# Nanobody substitutions against the exodeoxyribonuclease 7 small subunit

The target was the exodeoxyribonuclease 7 small subunit from Actinomycetes.

Target sequence: MSDHAAPDTTVTPAELDEKVAGLSYEEARSRLVEIVAQLEQGALPLEESLALWEVGEALARRCQAWLDGARERLAAAGASAPQADETTTPSSGTDSSPEDES

Starting nanobody, numbered sequentially along the chain: QLQLVESGGGLVQPGGSLRLSCEASGFTLNLYGWGWYRQAPGKQRELVAFIIGNIIIDYADSVKGRFTISRDNAKNTVYLQMNSLRPEDTAIYYCAAERFRRGGSERYWGKGTPVTVSS

Here is the predicted structure of the unmutated complex.
Amino acid sequence: MSDHAAPDTTVTPAELDEKVAGLSYEEARSRLVEIVAQLEQGALPLEESLALWEVGEALARRCQAWLDGARERLAAAGASAPQADETTTPSSGTDSSPEDES
Amino acid sequence: QLQLVESGGGLVQPGGSLRLSCEASGFTLNLYGWGWYRQAPGKQRELVAFIIGNIIIDYADSVKGRFTISRDNAKNTVYLQMNSLRPEDTAIYYCAAERFRRGGSERYWGKGTPVTVSS
Repeated sequence: MSDHAAPDTTVTPAELDEKVAGLSYEEARSRLVEIVAQLEQGALPLEESLALWEVGEALARRCQAWLDGARERLAAAGASAPQADETTTPSSGTDSSPEDES
Repeated sequence: QLQLVESGGGLVQPGGSLRLSCEASGFTLNLYGWGWYRQAPGKQRELVAFIIGNIIIDYADSVKGRFTISRDNAKNTVYLQMNSLRPEDTAIYYCAAERFRRGGSERYWGKGTPVTVSS
């Protein structure tokens, strides 16, 4: 019960990405703008600035992931839904995708 | 040396409020992000709120508008104000100190403080 707080050494940058994963694009951008504003003020000690910078990078990755997903949704909306996924060719009645996991 | 001590949990009726505190001994508060997590019986521990610097990064969707994370540098303490509590908020609540670095990220856990919301 009195264990000293031992660090979780398996924590990775992906853990920070999880903390921002639920943010919408606008929310992530707003947080990023706040972080950049604090960094630009120049009032923080170096170590504190580096800590904020890591979170800013995660927010930037979140914004990019959201935009990439939007591009995928737009590409899917522009393509007919059946032909990309099933490769069904009605002429021969092919009923299977390749066994490979494409 | 490095210690996180949560307090403020307890039994509360639905619609009630609690304020959790996490005293951080041995930490330089501004070097870490601070999270409150919770774990209900039989469920995975989930992030409730996260703050770094004075910037609140996010809240779990289920608590948005009801819970507020904050910190007080003078007291080396992070708070979670929980309002409009519901039975589904019942869990053990944990404070975490998290430092994200290219050379290795660290996370330290408190022992947890139980919160029960029931009539």

Every structure and binding outcome described here was predicted by computation, not measured.

## Candidate 1: G33D+E106Y+R107Q

In the starting binder, G33 had no steady target contact and E106 only grazed the target's N-terminal loop. R107, in CDR3, formed salt bridges with target D8 and E15, paired backbones with D8 and rested against V11, although it lay near the like-charged K19.

The modelled interface deteriorated sharply, and no reliable binding arrangement emerged. Losing the arginine's salt bridges was a plausible cause, but any of the three substitutions could have contributed.

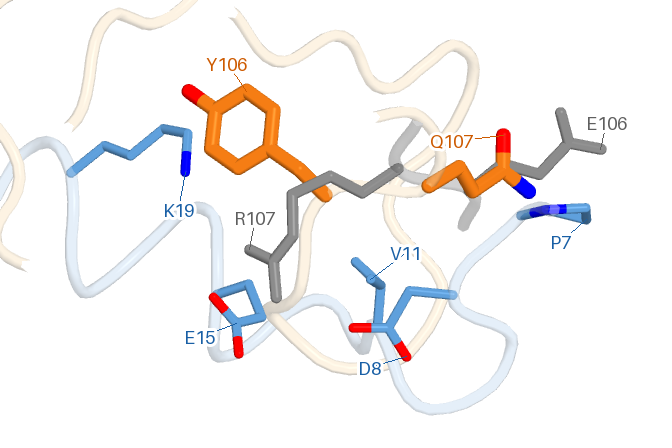
R107Q and E106Y overlaid on the earlier pose near target P7, D8, V11, E15 and K19, with old side chains gray, new ones orange and target residues blue. In every panel, a dashed line is a polar contact in that particular model; the discussion ignores those that don't recur across predictions.

## Candidate 2: I56L+R107Q

Here R107Q accompanied a conservative CDR2 substitution at I56, which had a backbone hydrogen bond to target R31. The pair was predicted to be severely damaging, with no dependable pose. Since leucine can make the same backbone bond, suspicion fell mainly on R107Q.

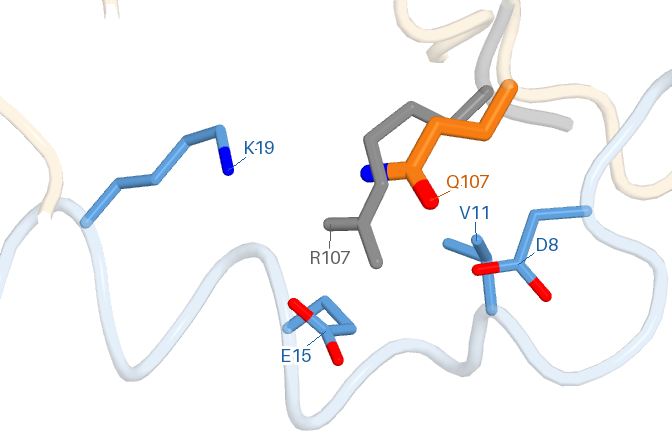
R107Q overlaid on the earlier pose beside target D8, V11, E15 and K19.

## Candidate 3: R107S

Serine alone replaced the arginine that bridged target D8 and E15. Again the modelled interface deteriorated greatly, and the binder could not be placed with confidence. This isolated position 107, suggesting that the acidic patch needed a long, positively charged partner.

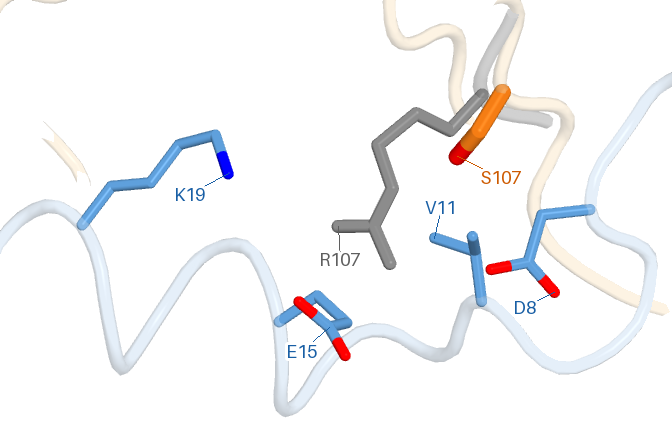
R107S superimposed on the earlier pose with target D8, V11, E15 and K19.

## Candidate 4: F100Y+R107Q

F100, in CDR3, lay against target V11, L16 and K19. Giving it a hydroxyl while replacing R107 with glutamine was predicted to be highly damaging and left the pose uncertain. The result resembled the other losses of R107, so it said little about tyrosine itself.

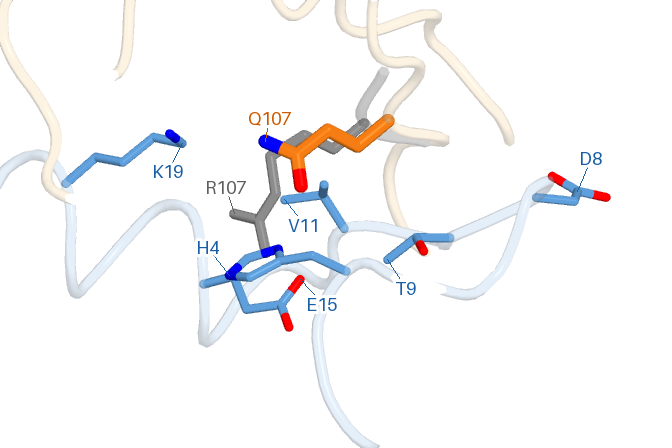
R107Q among target H4, D8, T9, V11, E15 and K19.

## Candidate 5: L31D

The CDR1 residue L31 leaned against target E47 and E48. With aspartate there, the modelled interface deteriorated and yielded no trustworthy pose. Putting a negative charge beside two glutamates probably traded useful packing for repulsion.

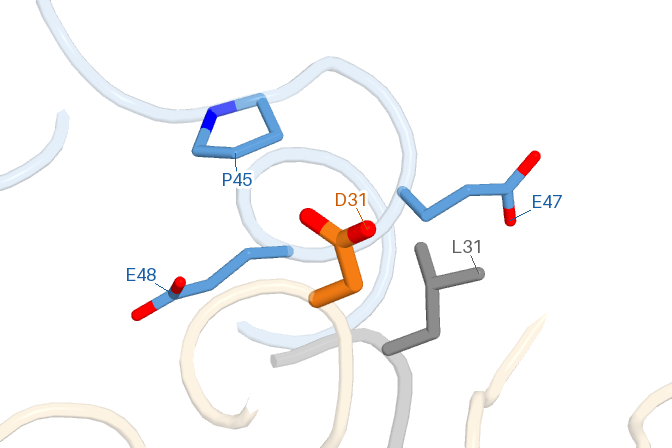
L31D beside target P45, E47 and E48.

## Candidate 6: N30G+I55L+Y108D

Binder N30 hydrogen-bonded to target E48, I55 sat against target R31, E34 and I35, and Y108 covered target A5, A6 and P7. Replacing all three was predicted to be damaging. Without a reliable pose, the cost could not be assigned to any one patch.

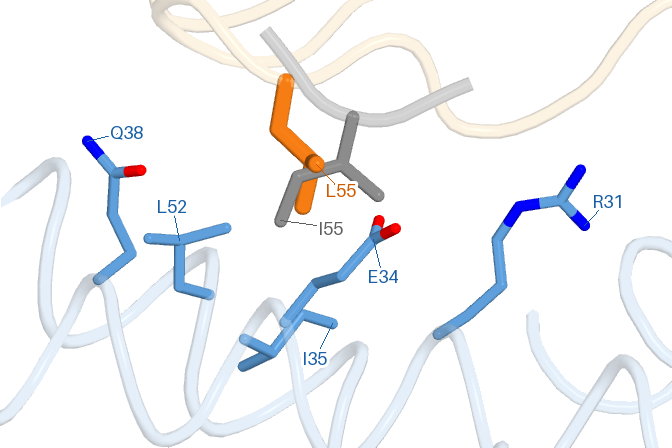
I55L with target R31, E34, I35, Q38 and L52.

## Candidate 7: I52V+R107F

This candidate shortened I52, which touched target V55, and put an aromatic ring in place of the salt-bridging R107. The modelled interface deteriorated badly and no convincing pose remained, so the starting design was still the current lead. Bulk apparently could not replace charge at 107, although I52V may have added to the loss.

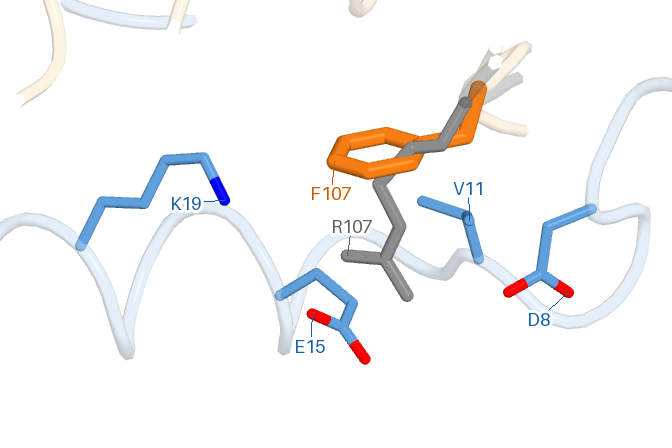
R107F overlaid on the earlier pose near target D8, V11, E15 and K19.

## Candidate 8: F100Y

The phenylalanine against target V11, L16 and K19 became tyrosine, this time with binder R107 intact. The modelled interface improved greatly, and this became the current lead.

Y100 kept contact with target V11 and L16, reached E54 and hydrogen-bonded to K19. A ring with a polar tip likely suited this mix of hydrophobic and charged neighbours. In candidate 4, R107Q had evidently masked the benefit.

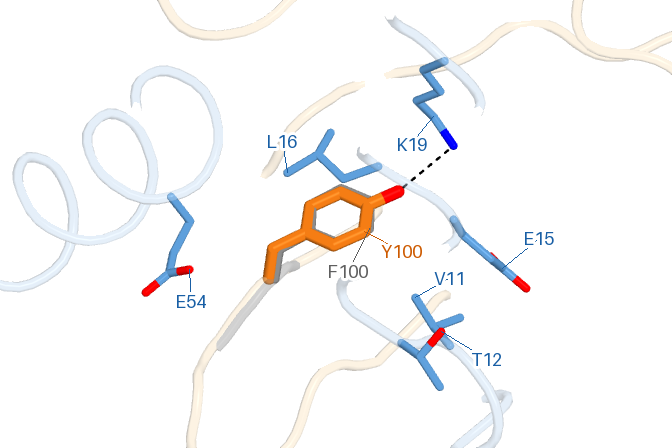
F100Y among target V11, T12, E15, L16, K19 and E54.

## Candidate 9: T28N+F50W

T28, in CDR1, only brushed target E48, while F50, in CDR2, rested on target K19. Substituting both was predicted to be advantageous, and both were carried forward.

N28 still made little contact, but W50 spread across target L16, K19, V20 and V55. Elsewhere, binder K64 gained a salt bridge to target E27. The larger ring's hydrophobic coverage was the likelier explanation, though it was not tested alone.

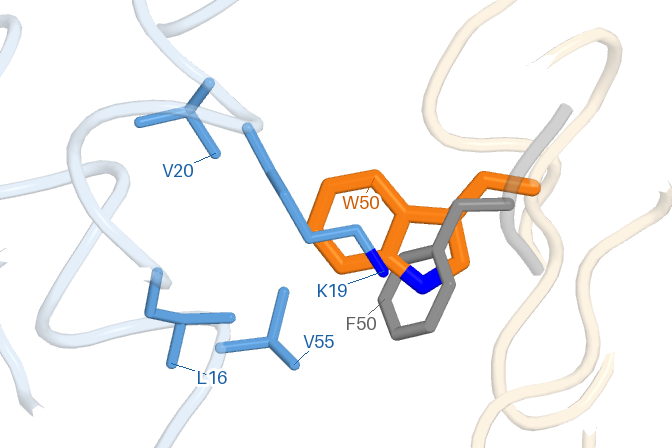
F50W with target L16, K19, V20 and V55.

## Candidate 10: R99Y

R99, in CDR3, formed a salt bridge with target E47. Tyrosine was predicted to be tolerated without a clear gain, so the current lead kept arginine. Y99 hydrogen-bonded to the same glutamate, and new backbone hydrogen bonds linked binder R102 to target E54 and binder R107 to target T9. These may have offset the lost charge pair.

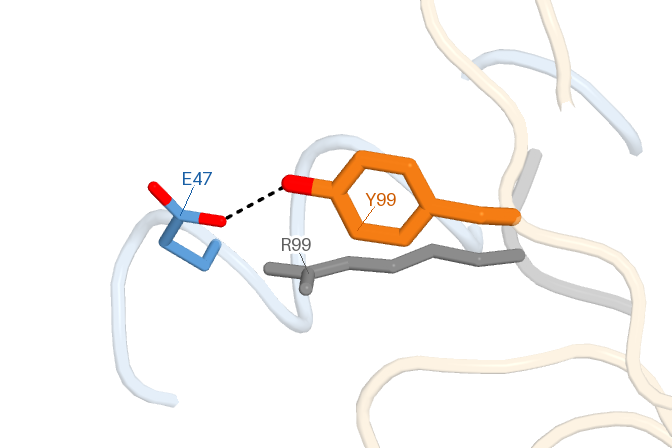
R99Y beside target E47.

## Candidate 11: I55Y

In the current lead, I55 nestled against the target's helical E34, I35 and Q38. The modelled interface deteriorated when tyrosine took its place. Y55 touched target E34 and hydrogen-bonded to Q38 but lost I35, suggesting that compact hydrophobic packing was worth more here than an added polar bond.

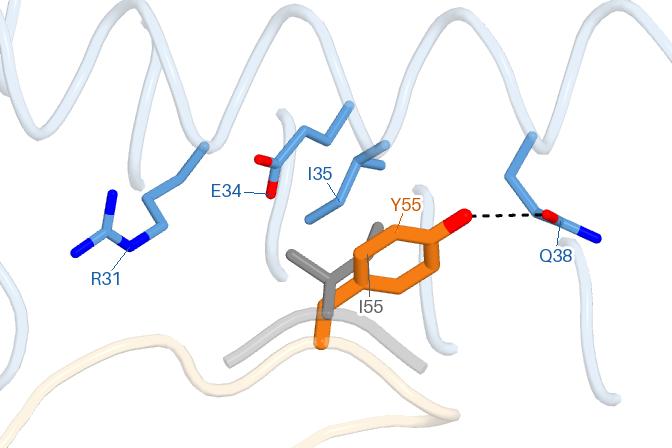
I55Y near target R31, E34, I35 and Q38.

## Candidate 12: G53R+D58L+R102P

In CDR2, G53 had no steady partner and D58 lay against target L23. In CDR3, R102 formed a salt bridge with target E54. With all three substituted, the modelled interface improved, and this candidate became the current lead.

R53 formed a salt bridge with target E48 and lay along L52. L58 contacted target V20 and L23, while P102 met target L50 and E54. The pose shifted, bringing binder Y100 onto target A51 and taking binder W50 off target V55, among other changes. A new charge pair, a better hydrophobic match and a stiffer CDR3 could each have helped, but their effects were not separated.

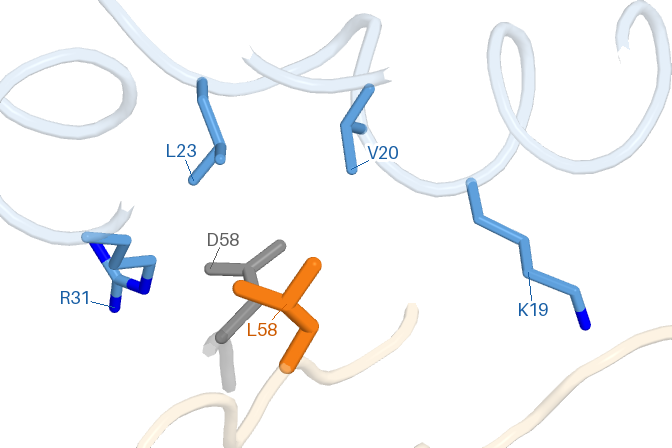
D58L with target K19, V20, L23 and R31.

## Candidate 13: R99K+R107F

Binder R99 paired with target E47. R107 now hydrogen-bonded to the target backbone at D8, T9 and T10, touched V11 and kept its salt bridge to E15. The double substitution was predicted to be severely damaging, leaving no credible pose. Lysine preserved the charge at 99, so the loss of arginine's polar network at 107 was the likelier cause.

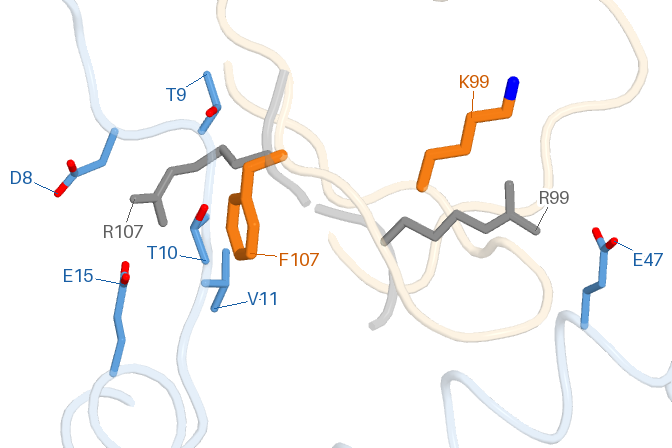
R107F and R99K overlaid on the earlier pose with target D8, T9, T10, V11, E15 and E47.

## Candidate 14: R53Q+R101I

R53 engaged target E48 and L52, whereas binder R101 only skimmed target E54. Replacing them made the modelled interface deteriorate sharply.

Q53 kept target L52 but exchanged the salt bridge for a hydrogen bond to the E48 backbone, and I101 remained peripheral. Binder N28 also lost a hydrogen bond it had acquired to target E48. A weaker hold on that glutamate seemed the best explanation, though an effect of R101I on the loop remained possible.

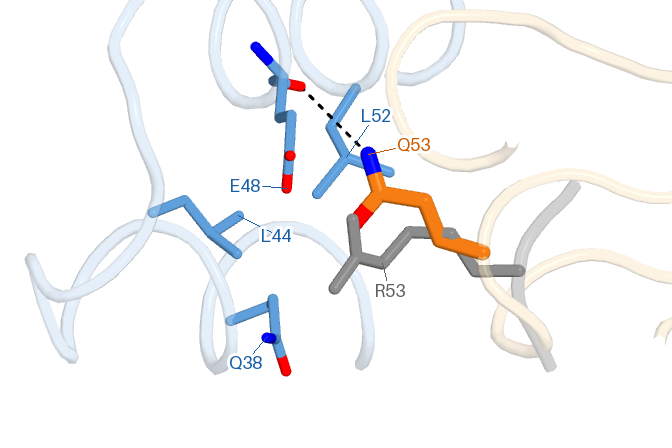
R53Q near target Q38, L44, E48 and L52.

## Candidate 15: E98D+Y100R

Binder E98 touched target V11 and formed a salt bridge with K19, while Y100 spanned target L16, A51, E54 and V55. This pair of substitutions was predicted to be damaging.

D98 retained the same partners. R100 gained a salt bridge to target E54 but turned toward V11, T12 and P13, leaving L16, A51 and V55. The added charge pair probably failed to repay the lost aromatic packing.

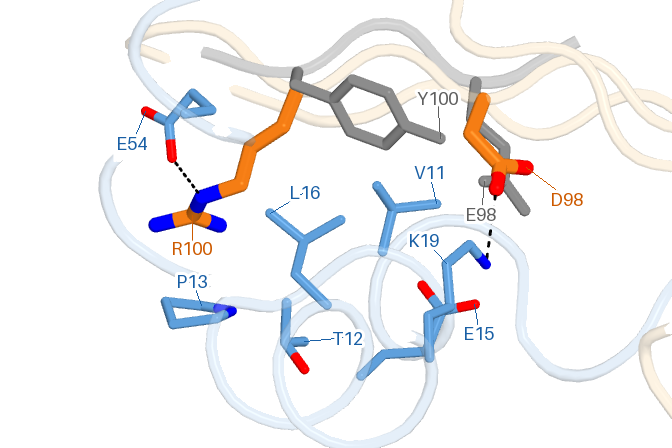
Y100R and E98D among target V11, T12, P13, E15, L16, K19 and E54.

## Candidate 16: L31Y+R53F+Y100L

This candidate altered L31 beside target E47 and E48, R53 at its salt bridge to target E48, and Y100 between target L16 and the helix carrying V55. The modelled interface deteriorated greatly.

Y31 kept the old partners. F53 touched target E48, A51 and L52 without a charge pair, and L100 reached only target A51 and E54. The missing salt bridge and the smaller footprint at 100 were both plausible causes.

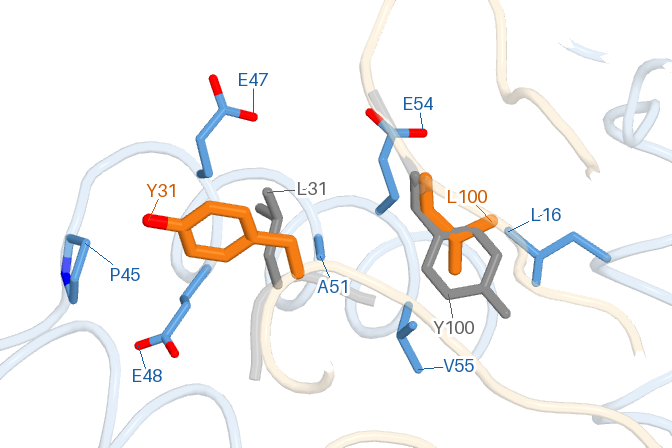
Y100L and L31Y with target L16, P45, E47, E48, A51, E54 and V55.

## Candidate 17: N28T+W50F+R53L

Binder N28 and R53 both made polar bonds to target E48, and W50 covered target L16, K19 and V20. Reverting positions 28 and 50 while placing leucine at 53 was predicted to be damaging.

T28 had no steady contact, F50 retained only target K19, and L53 settled against target A51, L52 and V55. The new hydrophobic contacts apparently did not make up for the smaller ring and the lost bonds to the glutamate.

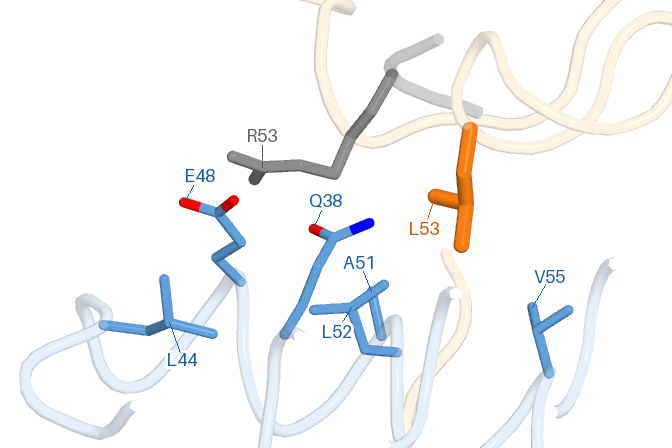
R53L among target Q38, L44, E48, A51, L52 and V55.

## Candidate 18: N28T

N28, hydrogen-bonded to target E48, was reverted on its own. The modelled interface was essentially unchanged, and the current lead kept asparagine. T28 made only glancing contact with the glutamate, so that bond appeared dispensable. This pointed toward W50 for the gain in candidate 9, and toward positions 50 and 53 for the loss in candidate 17.

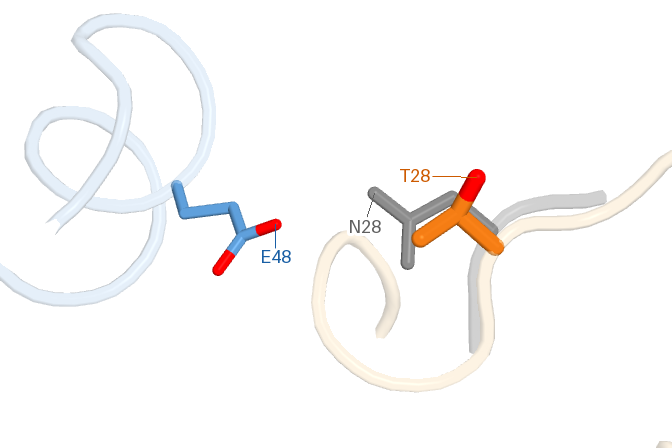
N28T beside target E48.

## Candidate 19: I55L+E106L

I55 fitted against target E34, I35, Q38 and L52, while binder E106 scarcely reached target T9 and V11. With leucine at both positions, the modelled interface deteriorated.

L55 kept target I35 and Q38 and gained a backbone hydrogen bond to R31, but lost E34 and L52. L106 met target P7, while binder W109 lost that contact and R107 lost its hydrogen bond to the target D8 backbone. Either a poorer fit at 55 or disruption around CDR3 could have been responsible.

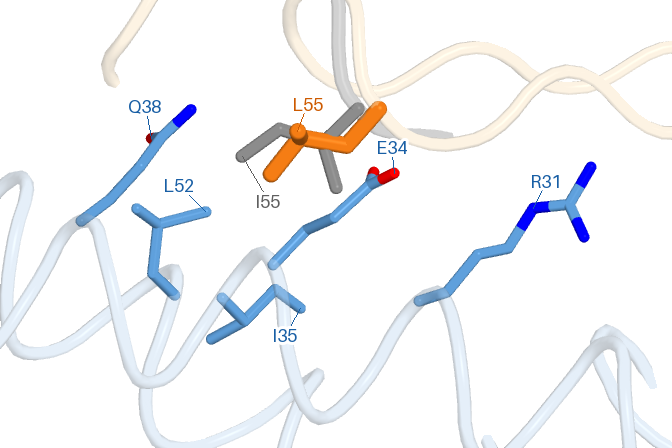
I55L near target R31, E34, I35, Q38 and L52.

## The final design and what the target wanted

The best design overall was candidate 12, carrying T28N+F50W+G53R+D58L+F100Y+R102P. Its modelled interface was greatly improved over the start and was predicted with confidence.

Final sequence: QLQLVESGGGLVQPGGSLRLSCEASGFNLNLYGWGWYRQAPGKQRELVAWIIRNIIILYADSVKGRFTISRDNAKNTVYLQMNSLRPEDTAIYYCAAERYRPGGSERYWGKGTPVTVSS

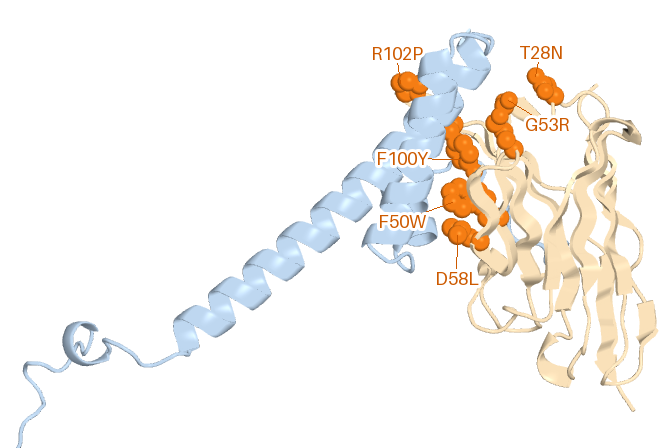
The whole final complex, with the target pale blue, the binder pale orange and side chains that differ from the start as orange spheres.

The predictions most clearly favored arginine at binder position 107, holding the target's N-terminal loop and E15, and tyrosine at 100, spanning target L16, A51, E54 and V55. Single substitutions supported both, as well as isoleucine over tyrosine at 55, against target I35. Combined substitutions pointed less directly to a large aromatic at 50 over target L16, K19 and V20, and to arginine at 53 beside target E48. Leucine at 58 and proline at 102 belonged to a favorable combination but were never tested separately. Positions 28 and 99 allowed some variation.

The predictions disfavored every candidate that removed binder R107 or R53, along with an acidic residue at 31 facing target E47 and E48. Candidates with leucine at 55 or a nonaromatic residue at 100 also fared worse, though always alongside other substitutions. Overall, the models favored positive charges facing the target's acidic patches and well-fitted aromatic or aliphatic side chains over the hydrophobic parts of its helices.